Nanobody substitutions against a DUF7041 domain-containing protein

A histidine on one of the target's helices marks this site, offering a ring that can both hydrogen-bond and pack against other side chains. The target is a DUF7041 domain-containing protein from Arthropoda, and the binder is a 113-residue nanobody. All structures here are computed, and each verdict on binding is a prediction from the modelled interface, not a measurement.

Target sequence: MKEPSDSSDGKAVSHFEVSRIAVKVPPFWRENPAIWFLQLESQFITNGIVQDSTKYHTVVASVETEILSQVSDIITSPPNNDMYKTLKKRLINIFSDSEERRLKKLLQDA

Starting nanobody: EVQLVESGGGVVQPGGSLRLSCVASRIAVSTSVMAWYRQTPGNQRDWLATIYRNGRTAYADSVKGRFTVSRDNAKNTVYLQMNSLRPEDTALYYCRDLLRGYWGQGTLVTVSS

In silico complex, binder last:
């Protein structure tokens, strides 16, 4: 089953008249996770999402399988509190290391 | 390859109840972290409930007190018991293995009179 909720066309059928969580998040942005999280957090504000568990599970739904494997320790045993902050910090650290690794390679090859 | 098959969706009146099932193959639900999400047209999938390996559960505020996630390890099945259903609960409901990222195909729940 594949259901990317990209640019979906938003028109609810008549049975969907109450407001629902309508977070519209692009796929996780490996090259700039900090900006991706800013975009995500703007969506949380717009949609009134404040619960830690909801934010956390929104991120989990938005990342690819490869990325899930890199945070499987958190997925298996999340902290009791601050689950979102913990996952956010880890993802930013993982993919910021890619930028540092690229710079390090350039310095070593020089 | 992991396969997750949801069932139990259908049409129900407001205030009614349904129990969804998610039968897993090629994994044991007891060794994974299993979750339920739902999706309405034009929107991303919203998280509803999670059951962790140790049996701890967590719920989105919008369904807390109305929905219950559970599992039966002998049947390799995860359940979502949905009570006091409202028209806003109408959606396609998905089961997910959070460790491996697999999604089921979804089962449709329609709440209308």
């Amino acid at each position: 089953m594949k259901e990317p909720s990209d640019s979906s066309d938003g028109k609810a059928v008549s049975h969907f008249e109450v407001s629902r969580i309508a977070v519209k998040v692009p796929p996780f942005w490996r090259e700039n996770p900090a900006i991706w999280f800013l975009q995500l957090e703007s969506q949380f504000i717009t949609n009134g999402i404040v619960q830690d568990s909801t934010k956390y599970h929104t991120v989990v739904a938005s990342v690819e399988t490869e990325i899930l494997s890199q945070v499987s320790d958190i997925i298996t045993s999340p902290p009791n509190n601050d689950m979102y902050k913990t996952l956010k910090k880890r993802l930013i650290n993982i993919f910021s290391d890619s930028e540092e690794r690229r710079l390090k390679k350039l310095l070593q090859d020089a | 390859e992991v396969q997750l098959v949801e069932s139990g969706g259908g049409v129900v009146q407001p205030g009614g109840s349904l129990r969804l099932s998610c039968v897993a193959s090629r994994i044991a639900v007891s060794t994974s972290v299993m979750a339920w999400y739902r999706q309405t047209p034009g929107n991303q999938r919203d998280w509803l409930a999670t059951i962790y390996r140790n049996g701890r559960t967590a719920y989105a505020d919008s369904v807390k007190g109305r929905f219950t996630v559970s599992r039966d390890n002998a049947k390799n099945t995860v359940y979502l018991q949905m009570n006091s259903l409202r028209p806003e609960d109408t959606a396609l409901y998905y089961c997910r293995d959070l460790l491996r990222g697999y999604w089921g195909q979804g089962t449709l729940v329609t709440v209308s009179s």

Numbering runs sequentially along each chain and follows no antibody scheme. At the start, the histidine, target H57, is met by binder Y37, W47 and T50. The binder's CDR2 reaches target T76, P78 and N80, while CDR3 lies against target V60 and I75. Each step alters the current lead, the best design up to that point, and every substitution is in the binder.

The first step is L98→M in CDR3, where the leucine rests against target V60. With this substitution, the design likely ranks above the starting nanobody as a binder, and it becomes the current lead. The pose shifts, and the methionine reaches target H57 and I75 as well as V60. Its longer, unbranched chain may follow this largely nonpolar surface more easily.

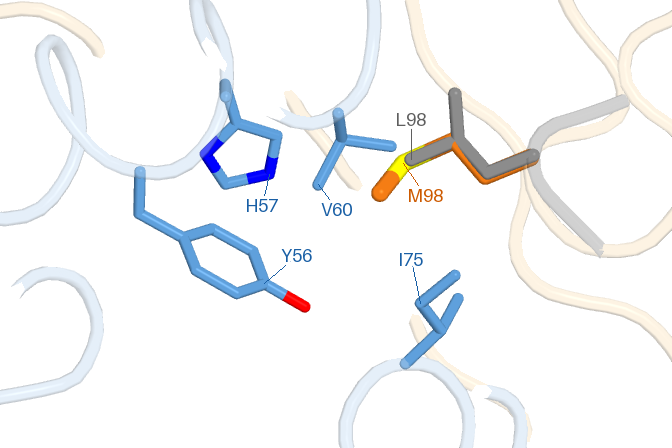
L98→M beside target Y56, H57, V60 and I75, with the old side chain in gray, the new one in orange and target residues in blue. Here and below, any dashes link polar atoms that lie close in one sampled model; the text follows the consensus of the predictions, so the two can differ.

Next come Y52→L and Y59→V in CDR2. Y52 lies against target P78, and the backbone of Y59 hydrogen-bonds to target Q51. The predicted call is far worse, so the lead stands. The variant has no reliably modelled pose. Since valine could still make a backbone bond, the lost ring at 52 is the likelier cause, though the pair cannot be separated.

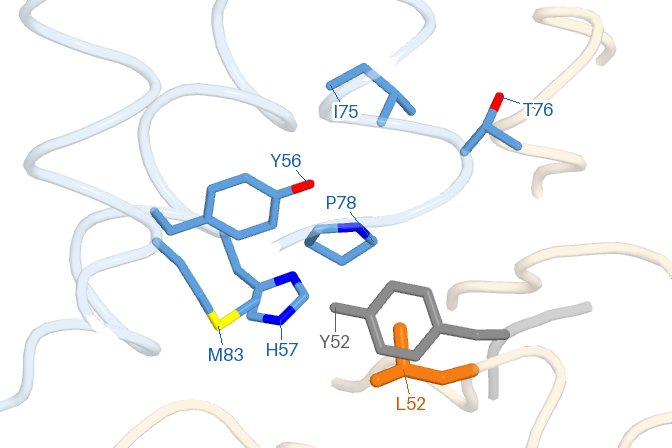
Y52→L among target H57, I75, T76, P78 and M83.

A28→T and M34→I change CDR1 residues that have no steady contact with the target. Evaluated together, they give a binder predicted to bind more strongly than the current lead, and both are kept. Neither new residue settles against the target. Elsewhere, binder Y52 gains a hydrogen bond to target H57 and binder R56 gains one to the backbone of target P79, while M98 leaves target H57 and I75. An indirect effect on how the loops sit is plausible, from either substitution or both.

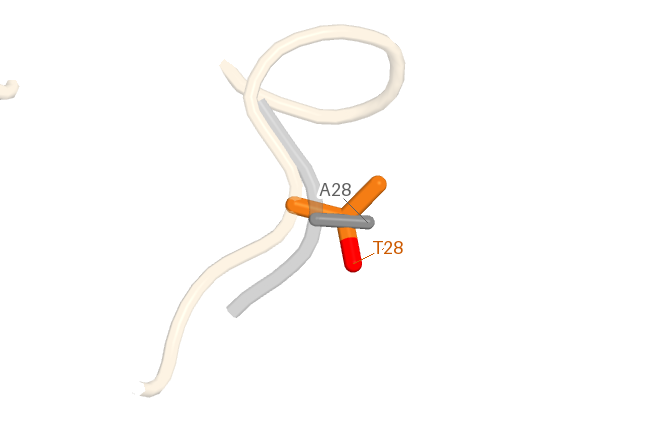
A28→T, with no target residue near enough to be drawn.

Y52→P is paired with R96→V. Y52 bonds to target H57 and rests on P78, while R96 in CDR3 only grazes target V60, A61 and L68. The pair appears severely detrimental to predicted binding and is dropped. No dependable pose emerges. Proline removes the aromatic ring and constrains the backbone, which could disturb CDR2, but the shorter side chain at 96 may also contribute.

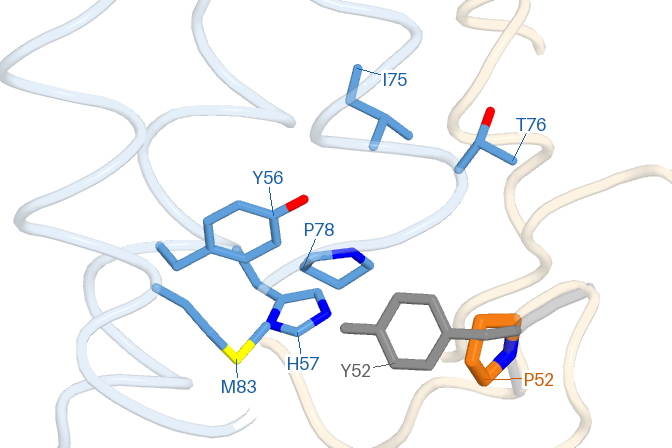
Y52→P laid onto the earlier design's pose, near target H57, T76 and P78.

Y52→F removes the hydroxyl from the tyrosine that meets target H57 and P78, and G101→A adds a methyl where CDR3 brushes target L68. Assessed for binding to the target, the variant is expected to bind about as strongly as the current lead, which stays. F52 keeps its contact with target P78 but loses the bond to H57. A101 skims target T65 and L68, and M98 again touches target H57. The ring at 52 seems to matter more than its hydroxyl, unless these small gains mask a loss.

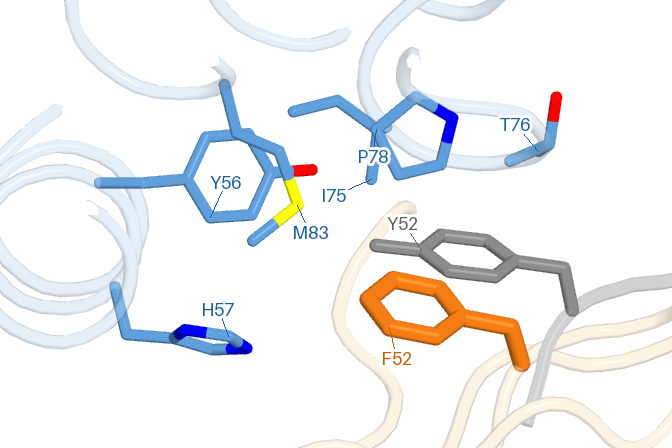
Y52→F beside target Y56, H57, P78 and M83.

The next step combines R56→W and L99→S. Binder R56 hydrogen-bonds to target N80 and to the backbone of P78 and P79, and L99 sits against target I75. Applied to the lead, these substitutions yield a far looser binder in the prediction and are set aside. The variant cannot be placed with confidence. Losing the arginine's bonds to the target loop could explain this, as could losing the leucine's nonpolar contact.

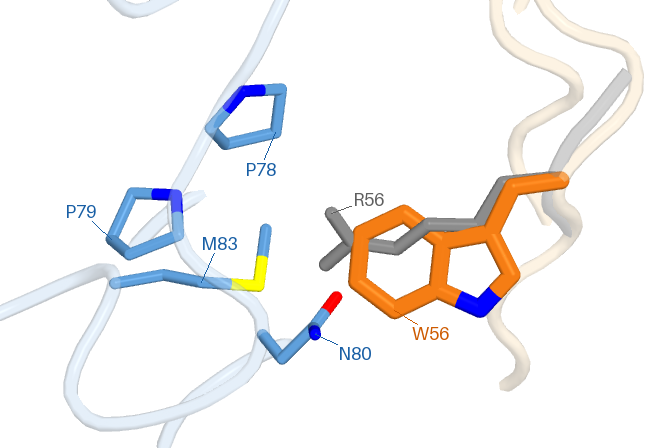
R56→W laid onto the earlier design's pose, near target P78, P79, N80 and M83.

Y52→W comes with M98→Q, replacing the tyrosine at target H57 and P78 and the methionine at target V60. With both, the design likely ranks above the current lead as a binder, and it takes over. W52 lies against target H57, T76, P78 and M83 and hydrogen-bonds to the backbone of I75. Q98 keeps the contact with target V60, while binder Q44 loses target K24 and R56 loses its bond to target N80. The broad indole, with its NH donor, probably suits the space between the target's helices and loop, although the gain cannot be assigned to it alone.

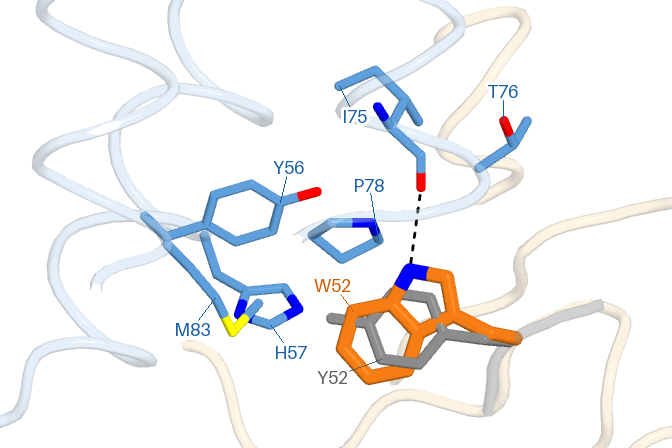
Y52→W among target H57, I75, T76, P78 and M83.

R53→W and R56→Y exchange two CDR2 arginines for aromatics. R53 leans on target T76, and R56 bonds to the backbone of target P78 and P79. The computed call is far worse, and both arginines stay. The pose is too uncertain to give contacts. Rigid rings may be poor stand-ins for flexible side chains that can donate hydrogen bonds to backbone carbonyls.

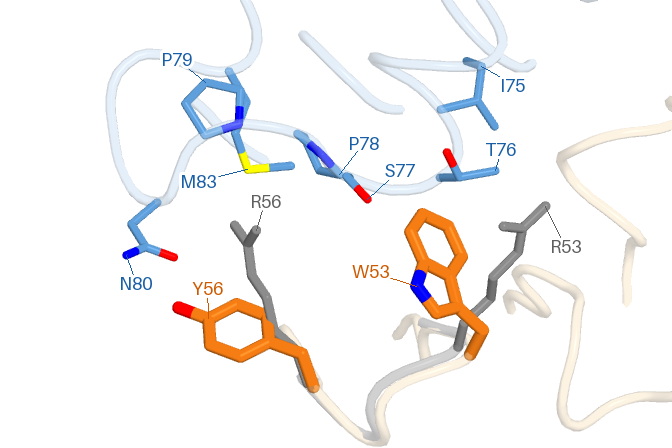
R53→W and R56→Y laid onto the earlier design's pose, near target T76, P78, P79 and N80.

W52→Q is made alone, at the tryptophan that touches target H57, I75, T76, P78 and M83. On evaluation, this binder is predicted to bind far more weakly than the current lead, so W52 stays. No convincing pose is found. Glutamine can also donate a hydrogen bond, which suggests that a donor is not enough without the broad aromatic surface.

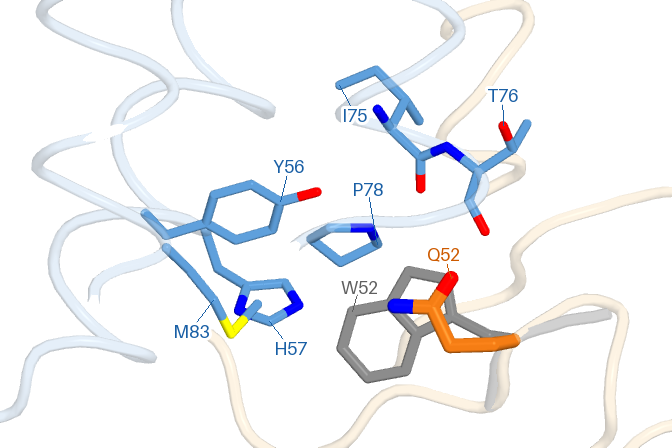
W52→Q laid onto the earlier design's pose, near target H57, I75, P78 and M83.

W52→R and L99→Y replace the same tryptophan and the leucine that now covers target I75 and T76. In the model the pair appears highly detrimental to binding, and it is not kept. The binder's placement is unresolved. Arginine would bring a charge against the target's proline and methionine, and tyrosine might crowd position 99, but neither effect is isolated.

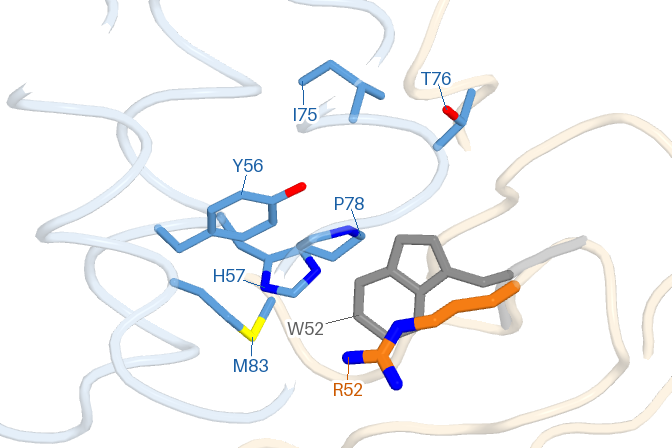
W52→R laid onto the earlier design's pose, near target H57, T76, P78 and M83.

R96→M replaces an arginine that in this lead hydrogen-bonds to the backbone of target V60. When binding to the target is computed, the variant binds about as strongly as the current lead, and R96 is retained. The pose shifts and M96 rests against target V60. The backbone of binder R100 gains a bond to target T65, while binder V33 and W52 lose contact with target T76. The gains and losses may cancel, and a positive charge at 96 seems dispensable.

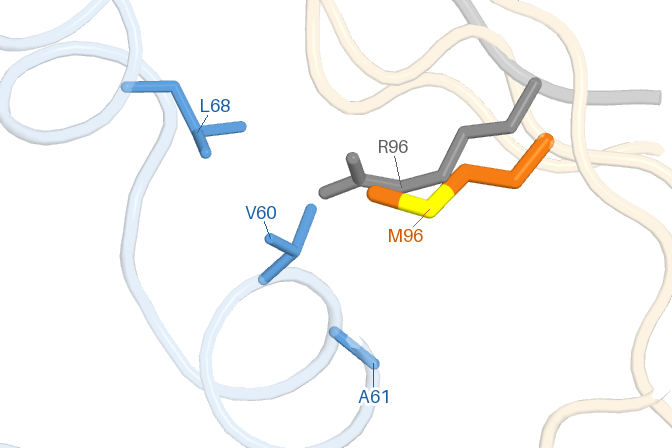
R96→M beside target V60, A61 and L68.

T50→Y is combined with L99→N. T50 both touches and hydrogen-bonds to target H57, and L99 lies on target I75 and T76. These substitutions are predicted to yield a much looser binder, and the lead is unchanged. There is no trustworthy pose to inspect. Tyrosine may be too bulky so close to the histidine, though the polar residue at 99 could share the cost.

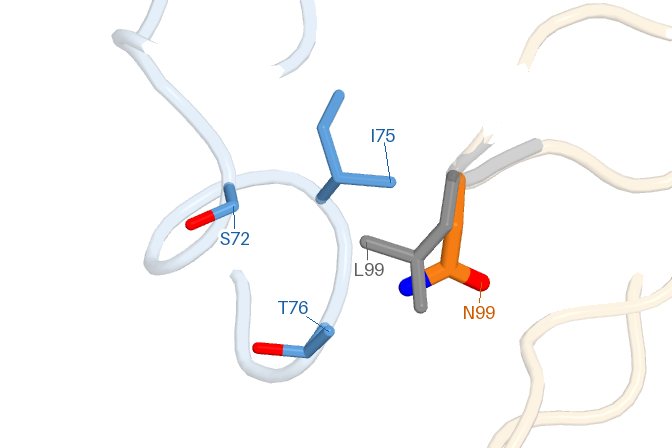
L99→N laid onto the earlier design's pose, near target S72, I75 and T76.

T50→H and W52→G alter two neighbours of target H57, the second of which also spans target I75, T76, P78 and M83. With them, the design likely ranks far below the current lead as a binder, and it is discarded. Modelling settles on no clear pose. Removing the whole side chain at 52 could be explanation enough, so the step says little about histidine at 50.

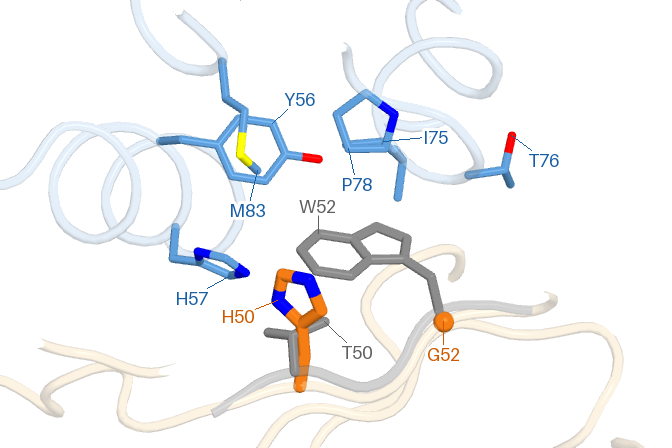
T50→H and W52→G laid onto the earlier design's pose, near target Y56, H57, P78 and M83.

T50→S trims the threonine at target H57, and R56→Y replaces the arginine bonded to the backbone of target P78 and P79. The predicted call is far worse, and neither is kept. In a shifted pose, S50 still bonds to target H57 but no longer packs against it, and the new tyrosine finds no steady partner. The lost hold on the target loop is a likely cause, perhaps along with the missing methyl at 50.

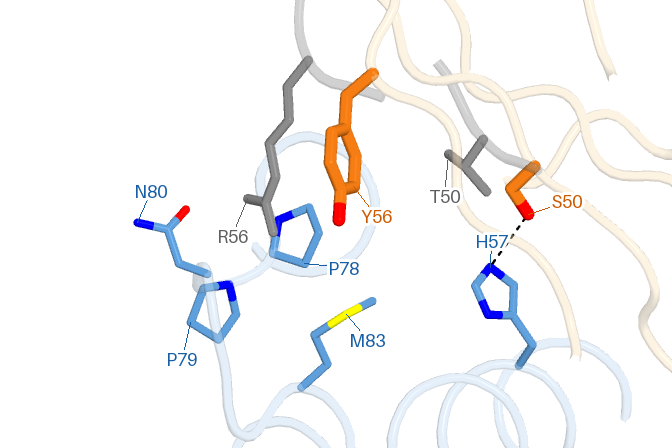
T50→S and R56→Y with target H57, P78, P79 and N80.

W52→Y and R56→L change the tryptophan lying between target H57 and P78 and the arginine at the backbone of target P78 and P79. Once evaluated, this binder is expected to bind far more weakly than the current lead, which stays. The pose shifts, Y52 meets only target H57 and P78, and L56 makes no lasting contact. Binder V33 and L99 lose target T76, although the R100 backbone gains a bond to target T65. Tyrosine served at 52 in earlier leads, so leucine's inability to hydrogen-bond through its side chain probably adds to any cost of the smaller ring.

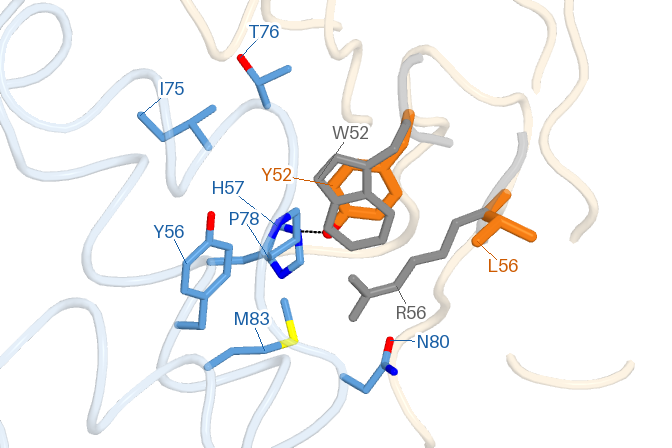
W52→Y and R56→L with target H57, T76, P78, N80 and M83.

L99→S is made alone, at the leucine on target I75 and T76. It appears inconsequential for predicted binding, and the lead keeps L99. The serine only brushes target L68, I75 and T76, and binder Q44 regains contact with target K24. The leucine's packing seems to add little. This points to R56→W as the costly half of the earlier pair containing L99→S, though that pair was made on a different lead.

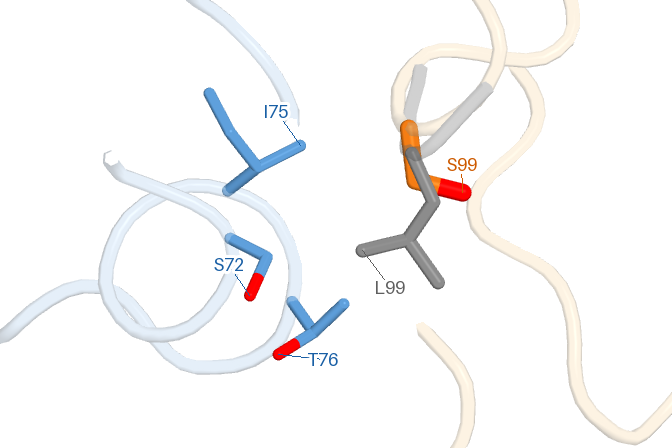
L99→S beside target S72, I75 and T76.

R96→W and R100→N replace two CDR3 arginines. R96 bonds to the backbone of target V60, and R100 lightly touches target T65 and L68. Assessed against the target, the variant is predicted to bind less strongly than the current lead and is not adopted. The pose shifts, with W96 against target V60, A61 and L68, Q98 reaching target I75, and N100 grazing target T65. The added packing does not explain the decline, which may reflect bulk at 96 or the loss of arginine at 100.

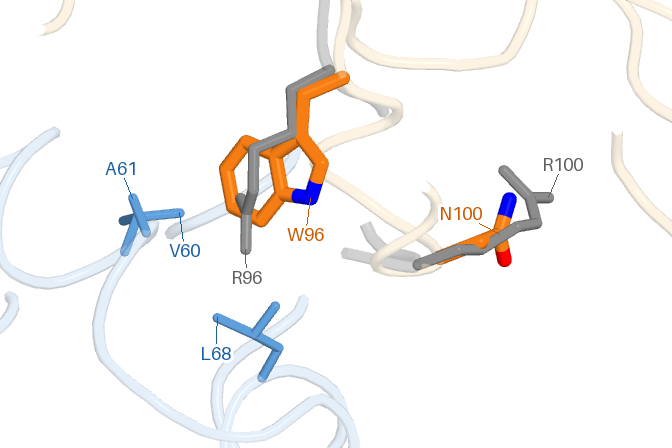
R96→W and R100→N with target V60, A61 and L68.

W52→L is paired with G101→D. W52 contacts target H57, I75, T76, P78 and M83, while G101 only just reaches target L68. Applied to the lead, the pair yields a far looser binder in the model and is dropped. The pose is again uncertain, as in the earlier variant with leucine at 52. A nonpolar side chain without a flat ring may be insufficient there, and a charge near target L68 could add a penalty.

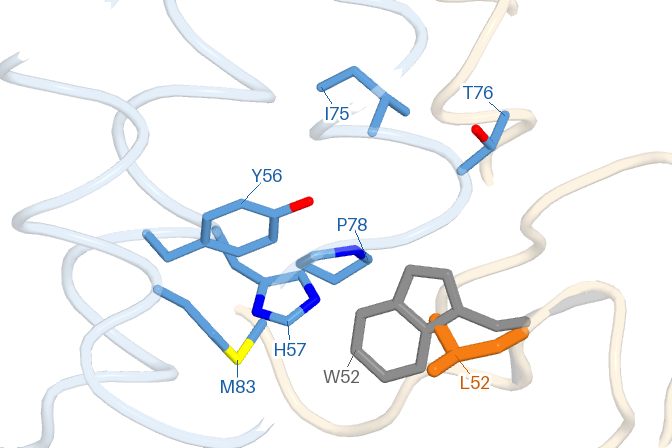
W52→L laid onto the earlier design's pose, near target H57, I75, P78 and M83.

The best design overall is the lead set by Y52→W and M98→Q. It differs from the starting nanobody by A28→T, M34→I, Y52→W and L98→Q, is predicted to bind far better, and has a confidently modelled interface.

Final nanobody: EVQLVESGGGVVQPGGSLRLSCVASRITVSTSVIAWYRQTPGNQRDWLATIWRNGRTAYADSVKGRFTVSRDNAKNTVYLQMNSLRPEDTALYYCRDQLRGYWGQGTLVTVSS

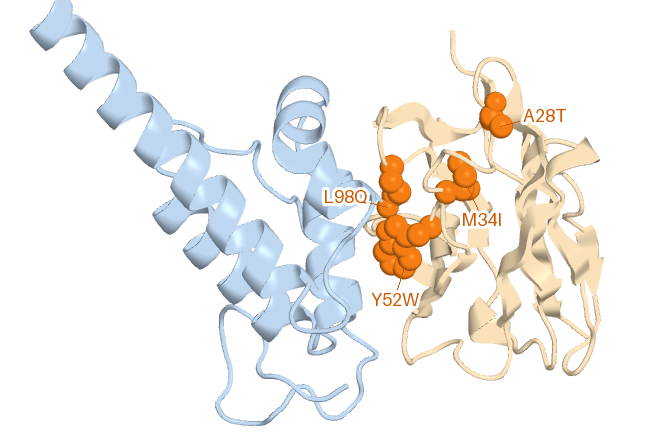
The whole final complex, with the target in pale blue, the binder in pale orange and the side chains that differ from the start as orange spheres.

Against this target, the predictions favor an interface carried by CDR2. Binder position 52 calls for an aromatic ring, with tryptophan reaching furthest across target H57, T76, P78 and M83 and bonding to the backbone of I75. They also favor arginine at 56, for the backbone of the target loop at P78 and P79, and a small hydroxyl-bearing threonine at 50, beside target H57, although these positions change only in paired substitutions. Around them, binder Y37, W47, D61 and W103 hold the target stretch from Q51 to A61 and remain untested.

CDR3 looks more tolerant. Arginine or methionine serves at 96, leucine or serine at 99, and the improved designs carry an unbranched methionine or glutamine at 98, against target V60. T28 and I34 in CDR1 are favored as a pair despite making no steady contact. The predictions argue against non-aromatic residues at 52 and aromatic or aliphatic replacements for R56, and more tentatively against rings at 50 or tryptophan at 96 combined with the loss of R100.